Designing an antibody against a cysteine methyltransferase

The target is a cysteine methyltransferase from a Rhodospirillaceae bacterium.

Target sequence, whose residues carry no prefix: MAASEATAEKTPSRALEARIHQVTRQIPVGQVATYGQIALVAGSNTARRVGRAMAMLPMGSDVPWHRVINSQGKIAIRRDGGPNPEQTRRLRDEGVRLDRQGRVDLQAVAWPGPSLQWLEANGYDIEDLILRSQRKGRKGAWVNWKL

Starting antibody Fv, with heavy (H:) and light (L:) chains each numbered sequentially: VH: QVQLVQSGAEVKKPGSSVKVSCKASGYTFTSSNIHWVRQAPGQGLEWIGYINPSNGYTEYNQKFKDKATITADESTNTAYMELSSLRSEDTAVYYCARMEYALAYWGQGTLVTVSS VL: DIQMTQSPSTLSASVGDRVTITCSASSSSGYIHWYQQKPGKAPKLLIYTDSNLKSGVPARFSGSGSGTEFTLTISSLQPDDFATYYCHQDGFRSDTFGQGTKVEVK

A model of the two together, with the target as the first chain:
């Protein structure tokens, strides 16, 4: 039981992966979202599964993975300790400012989440999402929704 | 073709205000920050601040925090900078510029002259 | 806040000379960009993100440096290159320009 749940927690199901990609595609050029924000909307219990889904993207994918960053406002760090250069390049091409440590100002560029209209059109449970967003607090899982 | 077109030159008296416009075309207006930079006669470039047109977020050089107000109107693809309580040392050319990986696109500049 | 010190303030040179302009920052956290400006005109981006040449800019221009010390080099000065040059650090929440270097005819 515990080992099975730990393994499932690291690798998202095909359905969850598809929702993660669907939500990620809604992030506009020049804005960013956190792994926790994507997890909230897509229905993942952990931000780690979102990170795994981004890492598993095929070469040349059109999913804008570069717009997903951690709750401290930092982009992915390579094993060598430096910020991911491709993510840096893509974000800077979109006018997103980064420091040399790969950190952005979330207040300046944070995406408020998908519209309620888009969520309804795509079969999301609006009341559940709003309730869950209030329970998690606002740091790193930011959305601008009202009932 | 990316283009930033600014409003025309202004002559103002000390104590008054001025609002400079910067109309953007050739790209999605909300996809990039708009920066404002000034250059006093014979002097260097001085950063004033920026706006993110998608959410209205602004940052200012502390020197200009009580002098400049930057706004944007998505419906007209126009950024604005208002300067208040004008003094003679505010005489300068004011530029708007689009931020990408750097300030790659600049408006033509707007001369604001403050004299009695 | 971040201070940018450009050196020299004025540089006299001849066509064909190798020209070097330096820019010193008080902080190492931001990226350095270089601009050319001619009288009555808006600045023009030459080099972005320390060393990347902007499309359409001649290859005789190069940027280098790390930490707090950065250099713009013109390998063989041409008549079109007599202008004023600015370094610019884009910081986390602020931007700073150097005071400028005027490159003039010797």
């Amino acid at each position: 039981m515990a080992a099975s749940e730990a393994t499932a927690e690291k690798t998202p199901s095909r359905a969850l992966e598809a929702r993660i990609h669907q939500v990620t595609r809604q992030i506009p050029v020049g804005q960013v979202a956190t792994y926790g924000q994507i997890a909230l909307v897509a229905g993942s219990n952990t931000a780690r599964r979102v990170g795994r889904a981004m890492a598993m993207l095929p070469m040349g994918s059109d999913v804008p993975w570069h717009r997903v960053i951690n709750s401290q406002g930092k982009i992915a760090i390579r094993r060598d300790g430096g910020p991911n250069p491709e993510q840096t390049r893509r974000l800077r091409d979109e006018g997103v400012r980064l420091d040399r440590q790969g950190r952005v100002d979330l207040q300046a560029v944070a995406w408020p989440g998908p519209s309620l209209q888009w969520l309804e059109a795509n079969g999301y449970d609006i009341e559940d999402l709003i309730l869950r967003s209030q329970r998690k607090g606002r740091k790193g899982a930011w959305v601008n929704w009202k009932l | 073709q990316v283009q930033l077109v600014q409003s025309g030159a202004e002559v103002k008296k000390p104590g008054s205000s001025v609002k400079v416009s910067c109309k953007a075309s050739g790209y999605t207006f909300t996809s990039s920050n708009i920066h404002w930079v000034r250059q006093a006669p014979g002097q260097g470039l001085e950063w004033i601040g920026y706006i993110n047109p998608s959410n209205g977020y602004t940052e200012y050089n502390q020197k200009f925090k009580d002098k400049a107000t930057i706004t944007a109107d998505e419906s007209t693809n126009t950024a604005y900078m208002e300067l208040s309580s004008l003094r003679s040392e505010d005489t300068a050319v004011y530029y708007c510029a689009r931020m990408e990986y750097a300030l790659a696109y600049w408006g033509q500049g707007t001369l604001v002259t403050v004299s009695s | 806040d971040i201070q940018m010190t450009q050196s020299p303030s004025t540089l006299s040179a001849s066509v064909g000379d190798r020209v070097t302009i330096t820019c010193s920052a008080s902080s190492s956290s931001g990226y350095i960009h270089w601009y050319q400006q001619k009288p009555g005109k808006a600045p023009k981006l030459l080099i972005y993100t320390d060393s990347n040449l902007k499309s359409g800019v001649p290859a005789r221009f190069s940027g280098s440096g790390s930490g707090t010390e950065f250099t713009l080099t013109i390998s063989s000065l041409q008549p079109d290159d007599f202008a004023t040059y600015y370094c610019h650090q884009d910081g986390f929440r602020s931007d700073t320009f150097g005071q400028g270097t005027k490159v003039e005819v010797k």

All structures and outcomes here are computed predictions, and none has been tested by experiment.

What does H:Y101->A do in CDR-H3? The tyrosine rests against the target's R92 and D93, and its backbone hydrogen-bonds to R92. The edit is predicted to strengthen binding, and this mutant becomes the working design. Alanine keeps the backbone bonds and the packing against R92, giving up only D93. The useful part of this position seems to be its main chain, and the ring may have been crowding it.

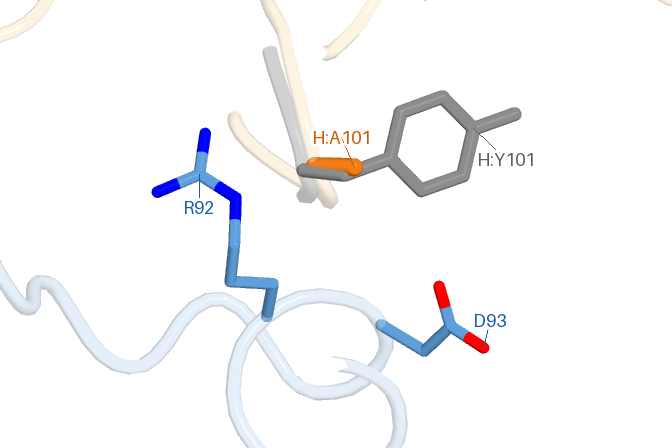
H:Y101->A beside R92 and D93, with the old side chain in gray, the new one in orange and the target's residues in blue. Here and below, any dashes link polar atoms that lie close in one sampled model; the text goes by what most predictions agree on, which may be fewer bonds.

How do H:M99->L and H:E100->Q fare together in the same loop? The methionine only grazes G95, while the glutamate lies at the fringe of R92, D93 and G95. The mutant ranks higher, and both edits are carried forward. Leucine settles against G95 and R97, and glutamine donates a hydrogen bond to the backbone of D93, which a charged glutamate cannot do. Closer packing and the removal of a negative charge near D93 could both help, but this mutant cannot separate them.

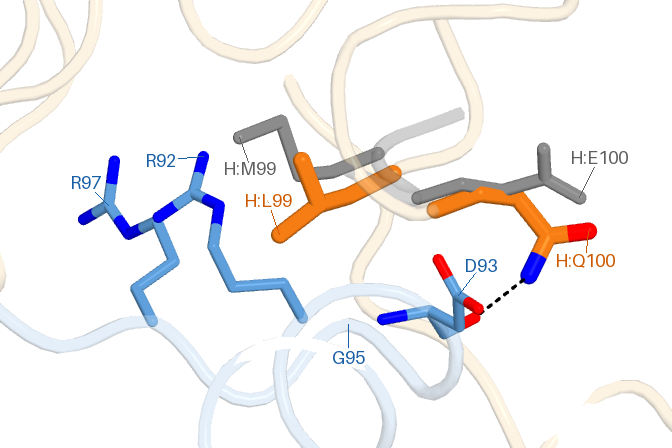
H:M99->L and H:E100->Q with the target's R92, D93, G95 and R97.

Does L:I32->L matter in CDR-L1? The isoleucine has only a glancing contact with R100. The ranking stays about level, so the working design is unchanged. Leucine is just as distant from R100, and the branching of a side chain so little involved probably matters little to the target.

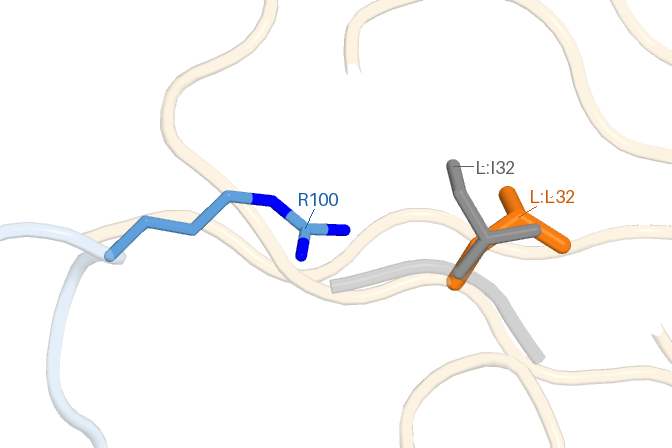
L:I32->L near the target's R100.

What follows from L:T49->Q in CDR-L2? In the working design, this threonine just brushes R92. The edit is predicted to weaken binding and is dropped. Yet glutamine both hydrogen-bonds to R92 and lies against it, and L:F70 gains contact with R100. These contacts do not explain the loss, though a longer side chain may be awkward beside an arginine that already has several partners.

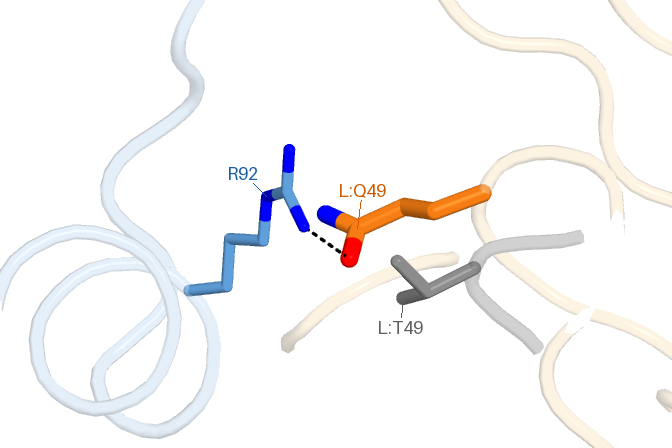
L:T49->Q next to the target's R92.

What if H:L99->N is combined with L:D90->E in CDR-L3? The leucine sits against G95 and R97, and the aspartate forms a salt bridge with R92 while touching R97. The pair is predicted to be harmless but no improvement, and neither edit is kept. Asparagine retains only a faint contact with G95, and glutamate keeps the salt bridge but leaves R97. Elsewhere, L:R93 gains a hydrogen bond to Q107, and H:E59 is no longer close to the like-charged D105. Gains and losses may cancel.

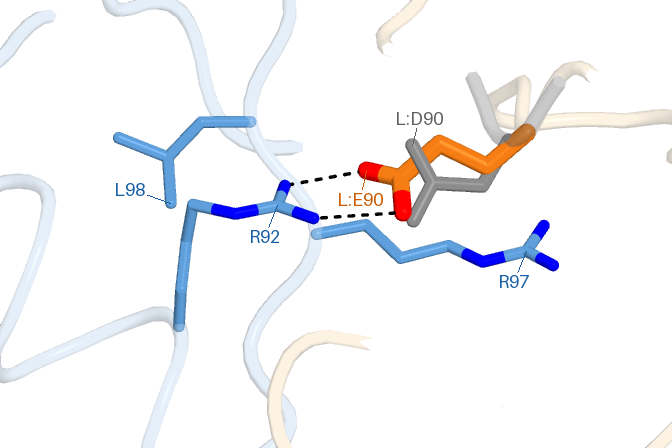
L:D90->E with the target's R92, R97 and L98.

How does CDR-L3 respond to L:F92->L? The phenylalanine lies against D99, R103 and D105. This mutant ranks better and takes over as the working design. Leucine still touches R103, but it now meets L98 and V104 instead of the two aspartates. The smaller side chain appears to find more suitable, nonpolar company than the ring did.

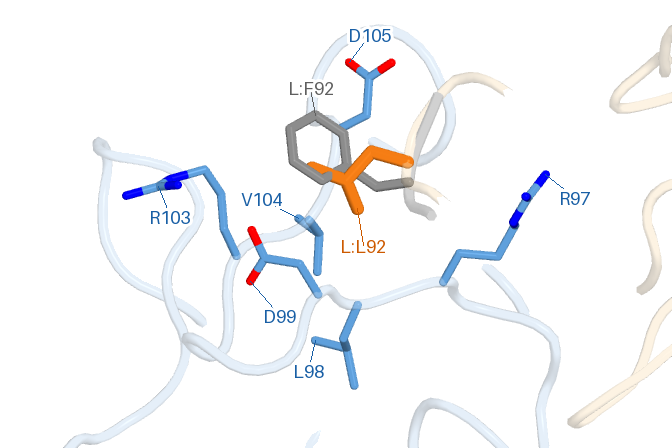
L:F92->L among the target's R97, L98, D99, R103, V104 and D105.

What about its neighbor, with L:G91->S? The glycine hydrogen-bonds to R97 through its backbone. Predicted binding hardly moves, and glycine stays. Serine makes the same backbone bond and adds nothing, which suggests that a small side chain fits here without being useful.

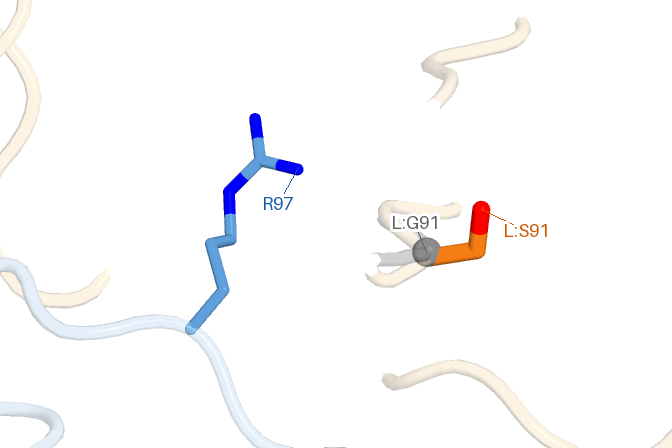
L:G91->S beside the target's R97.

What comes of pairing L:Y31->F with L:D50->Q? The CDR-L1 tyrosine leans on R92 and R100, and the CDR-L2 aspartate forms a salt bridge with R100. The mutant ranks about the same as the working design and is set aside. Phenylalanine keeps both arginine contacts and adds D99, glutamine hardly reaches R100, and H:Y50 comes against R97. The hydroxyl and the salt bridge may both be dispensable, or the added packing may offset their loss.

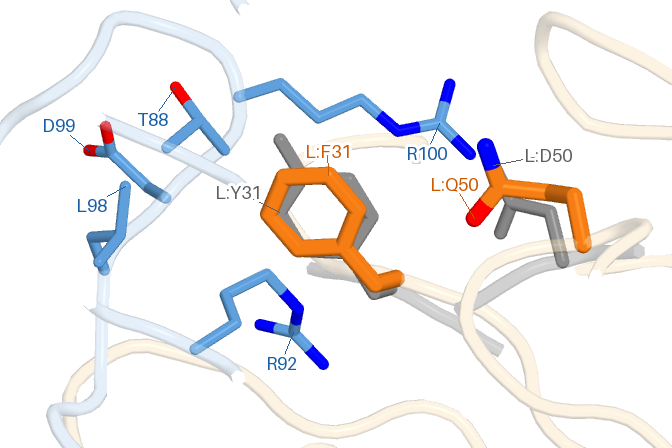
L:Y31->F and L:D50->Q with the target's T88, R92, L98, D99 and R100.

What is the effect of H:N33->Q in CDR-H1? The asparagine makes only marginal contact with G95. The edit is predicted to be helpful and joins the working design. Glutamine, one methylene longer, comes within reach of R97 and V109 as well as G95. It may fill a little empty space, although such light contacts explain the gain only weakly.

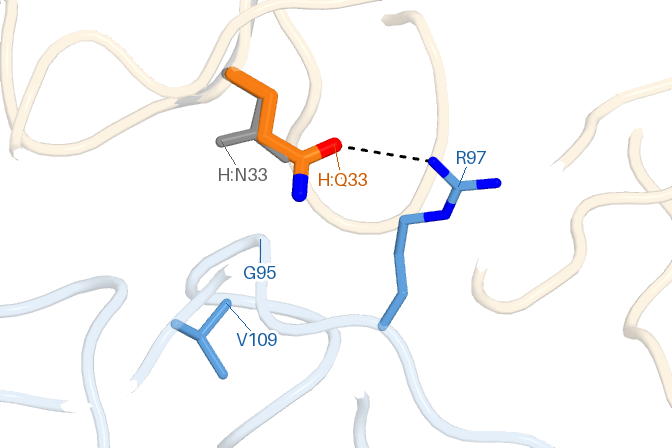
H:N33->Q near the target's G95, R97 and V109.

Where does L:D90->Y lead? This is the aspartate that pairs with R92 and touches R97. The mutant ranks far lower and is discarded. Tyrosine still touches R97, but the salt bridge is gone. L:T49 gains packing against R92, while H:A101 and L:H33 each lose a hydrogen bond to it and H:Y57 loses one to D105. Since glutamate was tolerated here in a double mutant, the likely lesson is that R92 needs an acidic partner, and that a bulky neutral ring unsettles the surrounding bonds.

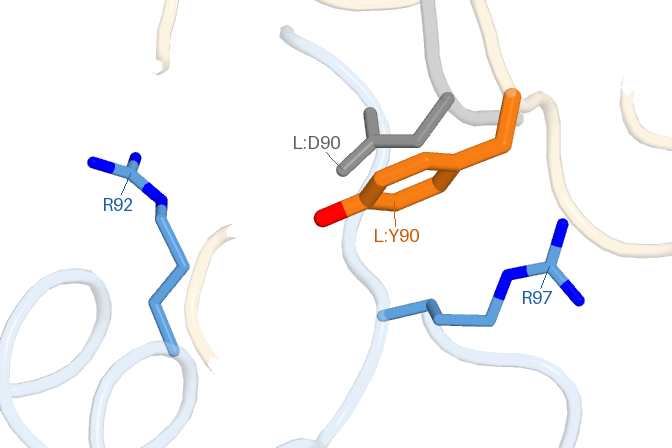
L:D90->Y with the target's R92 and R97.

Does H:S31->T change anything in CDR-H1? The serine rests on V29. The edit is predicted to be neutral and is not adopted. Threonine touches the same valine, and its extra methyl group apparently finds nothing more to do.

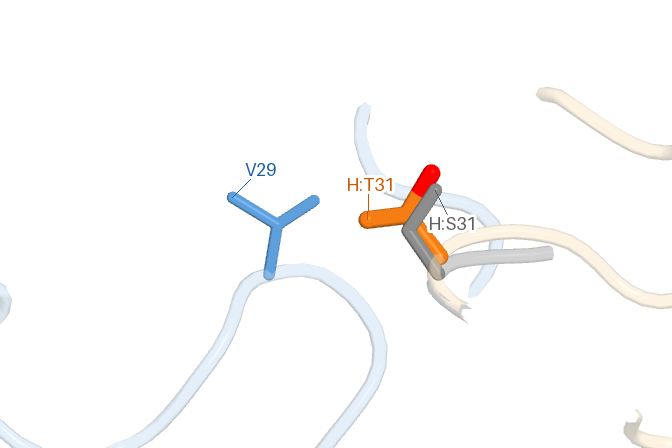
H:S31->T against the target's V29.

What happens when H:L99->M restores the starting residue? The leucine is nestled against G95 and R97. The mutant ranks worse, so leucine remains. Methionine again only skims G95, although H:Q33 and H:Y50 now press against R97. This single edit shows that leucine is preferred in the present design, perhaps because its compact shape fits better than a long, flexible chain.

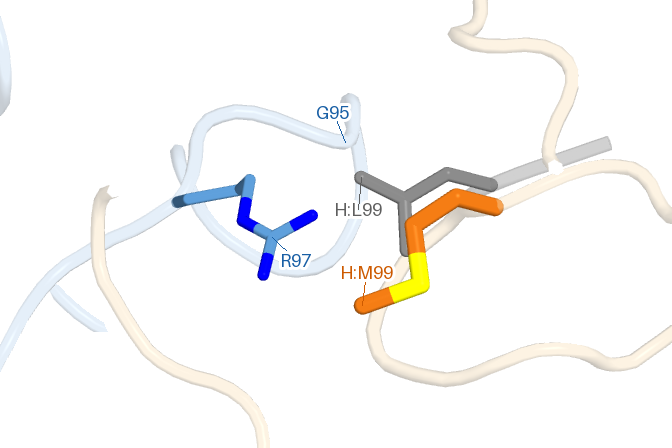
H:L99->M with the target's G95 and R97.

And H:L99->F, which puts a ring in place of that same leucine against G95 and R97? It is predicted to be harmful and is not carried forward. Phenylalanine keeps both contacts, H:Q33 and H:H35 engage R97, and L:L92 reaches D99, so the contacts alone do not account for the drop. Size may: methionine and phenylalanine both extend farther than leucine, whereas asparagine, tolerated in a double mutant, has much the same outline.

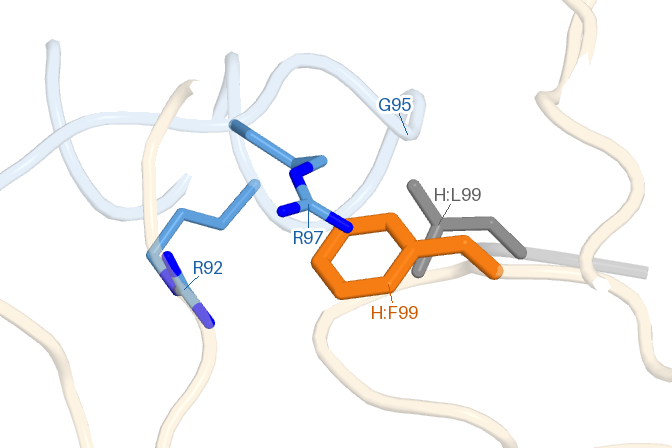
H:L99->F with the target's R92, G95 and R97.

How does H:N55->D play out in CDR-H2? The asparagine hydrogen-bonds to the backbone of A108. Predicted binding weakens, and the working design keeps asparagine. Aspartate holds no lasting contact with the target, and H:Y57 loses its bond to D105, though H:S54 gains one to Q31. The amide probably donates to a backbone carbonyl, a job that a carboxylate cannot take over.

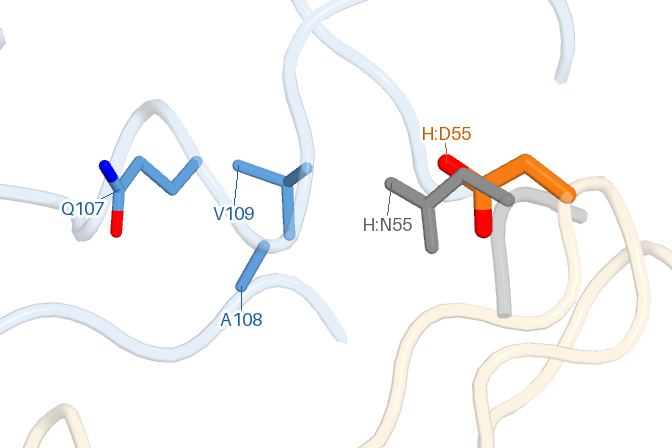
H:N55->D near the target's Q107, A108 and V109.

What do H:S31->M and L:G91->W do in combination? The serine touches V29, and the glycine's backbone bonds to R97. The mutant ranks much worse, and both edits are rejected. Methionine stays on V29, but tryptophan has no stable contact with the target. The backbone bond to R97 now comes from L:L92, L:F70 meets R100, and H:Y57 loses its bond to D105. Tryptophan is the likelier culprit, since so large a residue could distort CDR-L3, but neither edit is tested alone.

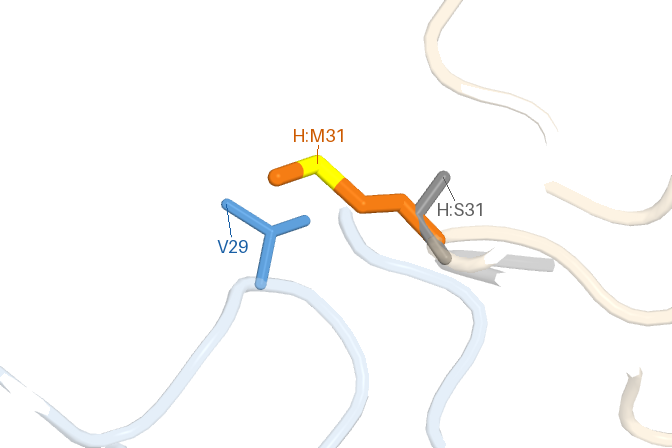
H:S31->M beside the target's V29.

What results from H:E59->Q in CDR-H2? The glutamate sits close to D105, another negative charge. There is no clear change in rank, and glutamate is retained. Glutamine removes the like-charge pairing and only brushes D105, while L:L92 picks up D99. The repulsion may have been mild, perhaps because L:R93 already pairs with D105.

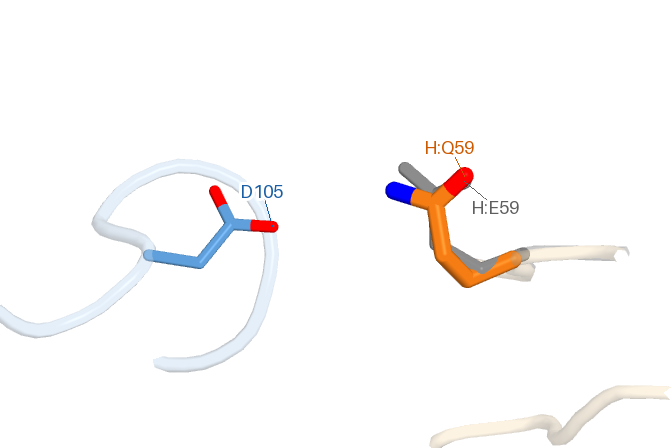
H:E59->Q near the target's D105.

The best design overall carries H:N33->Q, H:M99->L, H:E100->Q, H:Y101->A and L:F92->L. It ranks far higher than the starting antibody, and its interface is predicted with confidence.

Final sequence: VH: QVQLVQSGAEVKKPGSSVKVSCKASGYTFTSSQIHWVRQAPGQGLEWIGYINPSNGYTEYNQKFKDKATITADESTNTAYMELSSLRSEDTAVYYCARLQAALAYWGQGTLVTVSS VL: DIQMTQSPSTLSASVGDRVTITCSASSSSGYIHWYQQKPGKAPKLLIYTDSNLKSGVPARFSGSGSGTEFTLTISSLQPDDFATYYCHQDGLRSDTFGQGTKVEVK

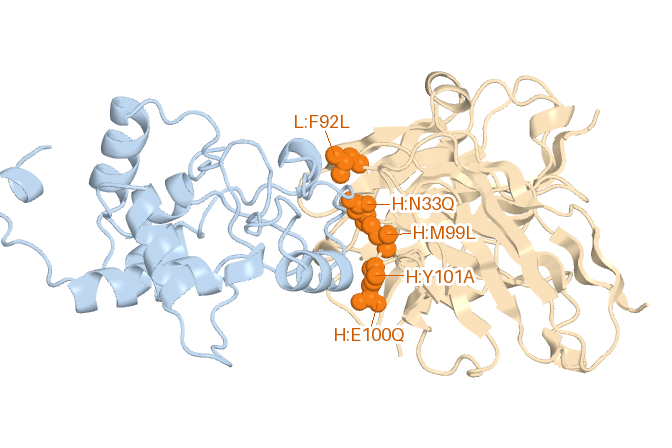
The whole final complex, with the target in pale blue, the antibody in pale orange and the side chains that differ from the start as orange spheres.

The predictions favor a binder organized around the target's R92, R97 and R100. R92 wants an acid at L:90, supported by L:H33, L:T49 and the backbone of H:101, where alanine is preferred to tyrosine. R97 takes a salt bridge from L:D95 and a backbone bond from L:91, where glycine or serine fits. R100 is held by the CDR-L1 backbone, L:Y31 and L:D50, although that salt bridge may be optional.

Around these anchors, the predictions favor side chains of moderate size: leucine at H:99 against G95 and R97, leucine at L:92 against L98 and V104, and glutamine at H:33. Asparagine suits H:55, facing the A108 backbone, and glutamine at H:100 is favored as part of a pair with H:L99. They argue against tyrosine at L:90, methionine or phenylalanine at H:99, glutamine at L:49, aspartate at H:55 and probably tryptophan at L:91. On this surface, added contacts alone are a poor guide to predicted binding.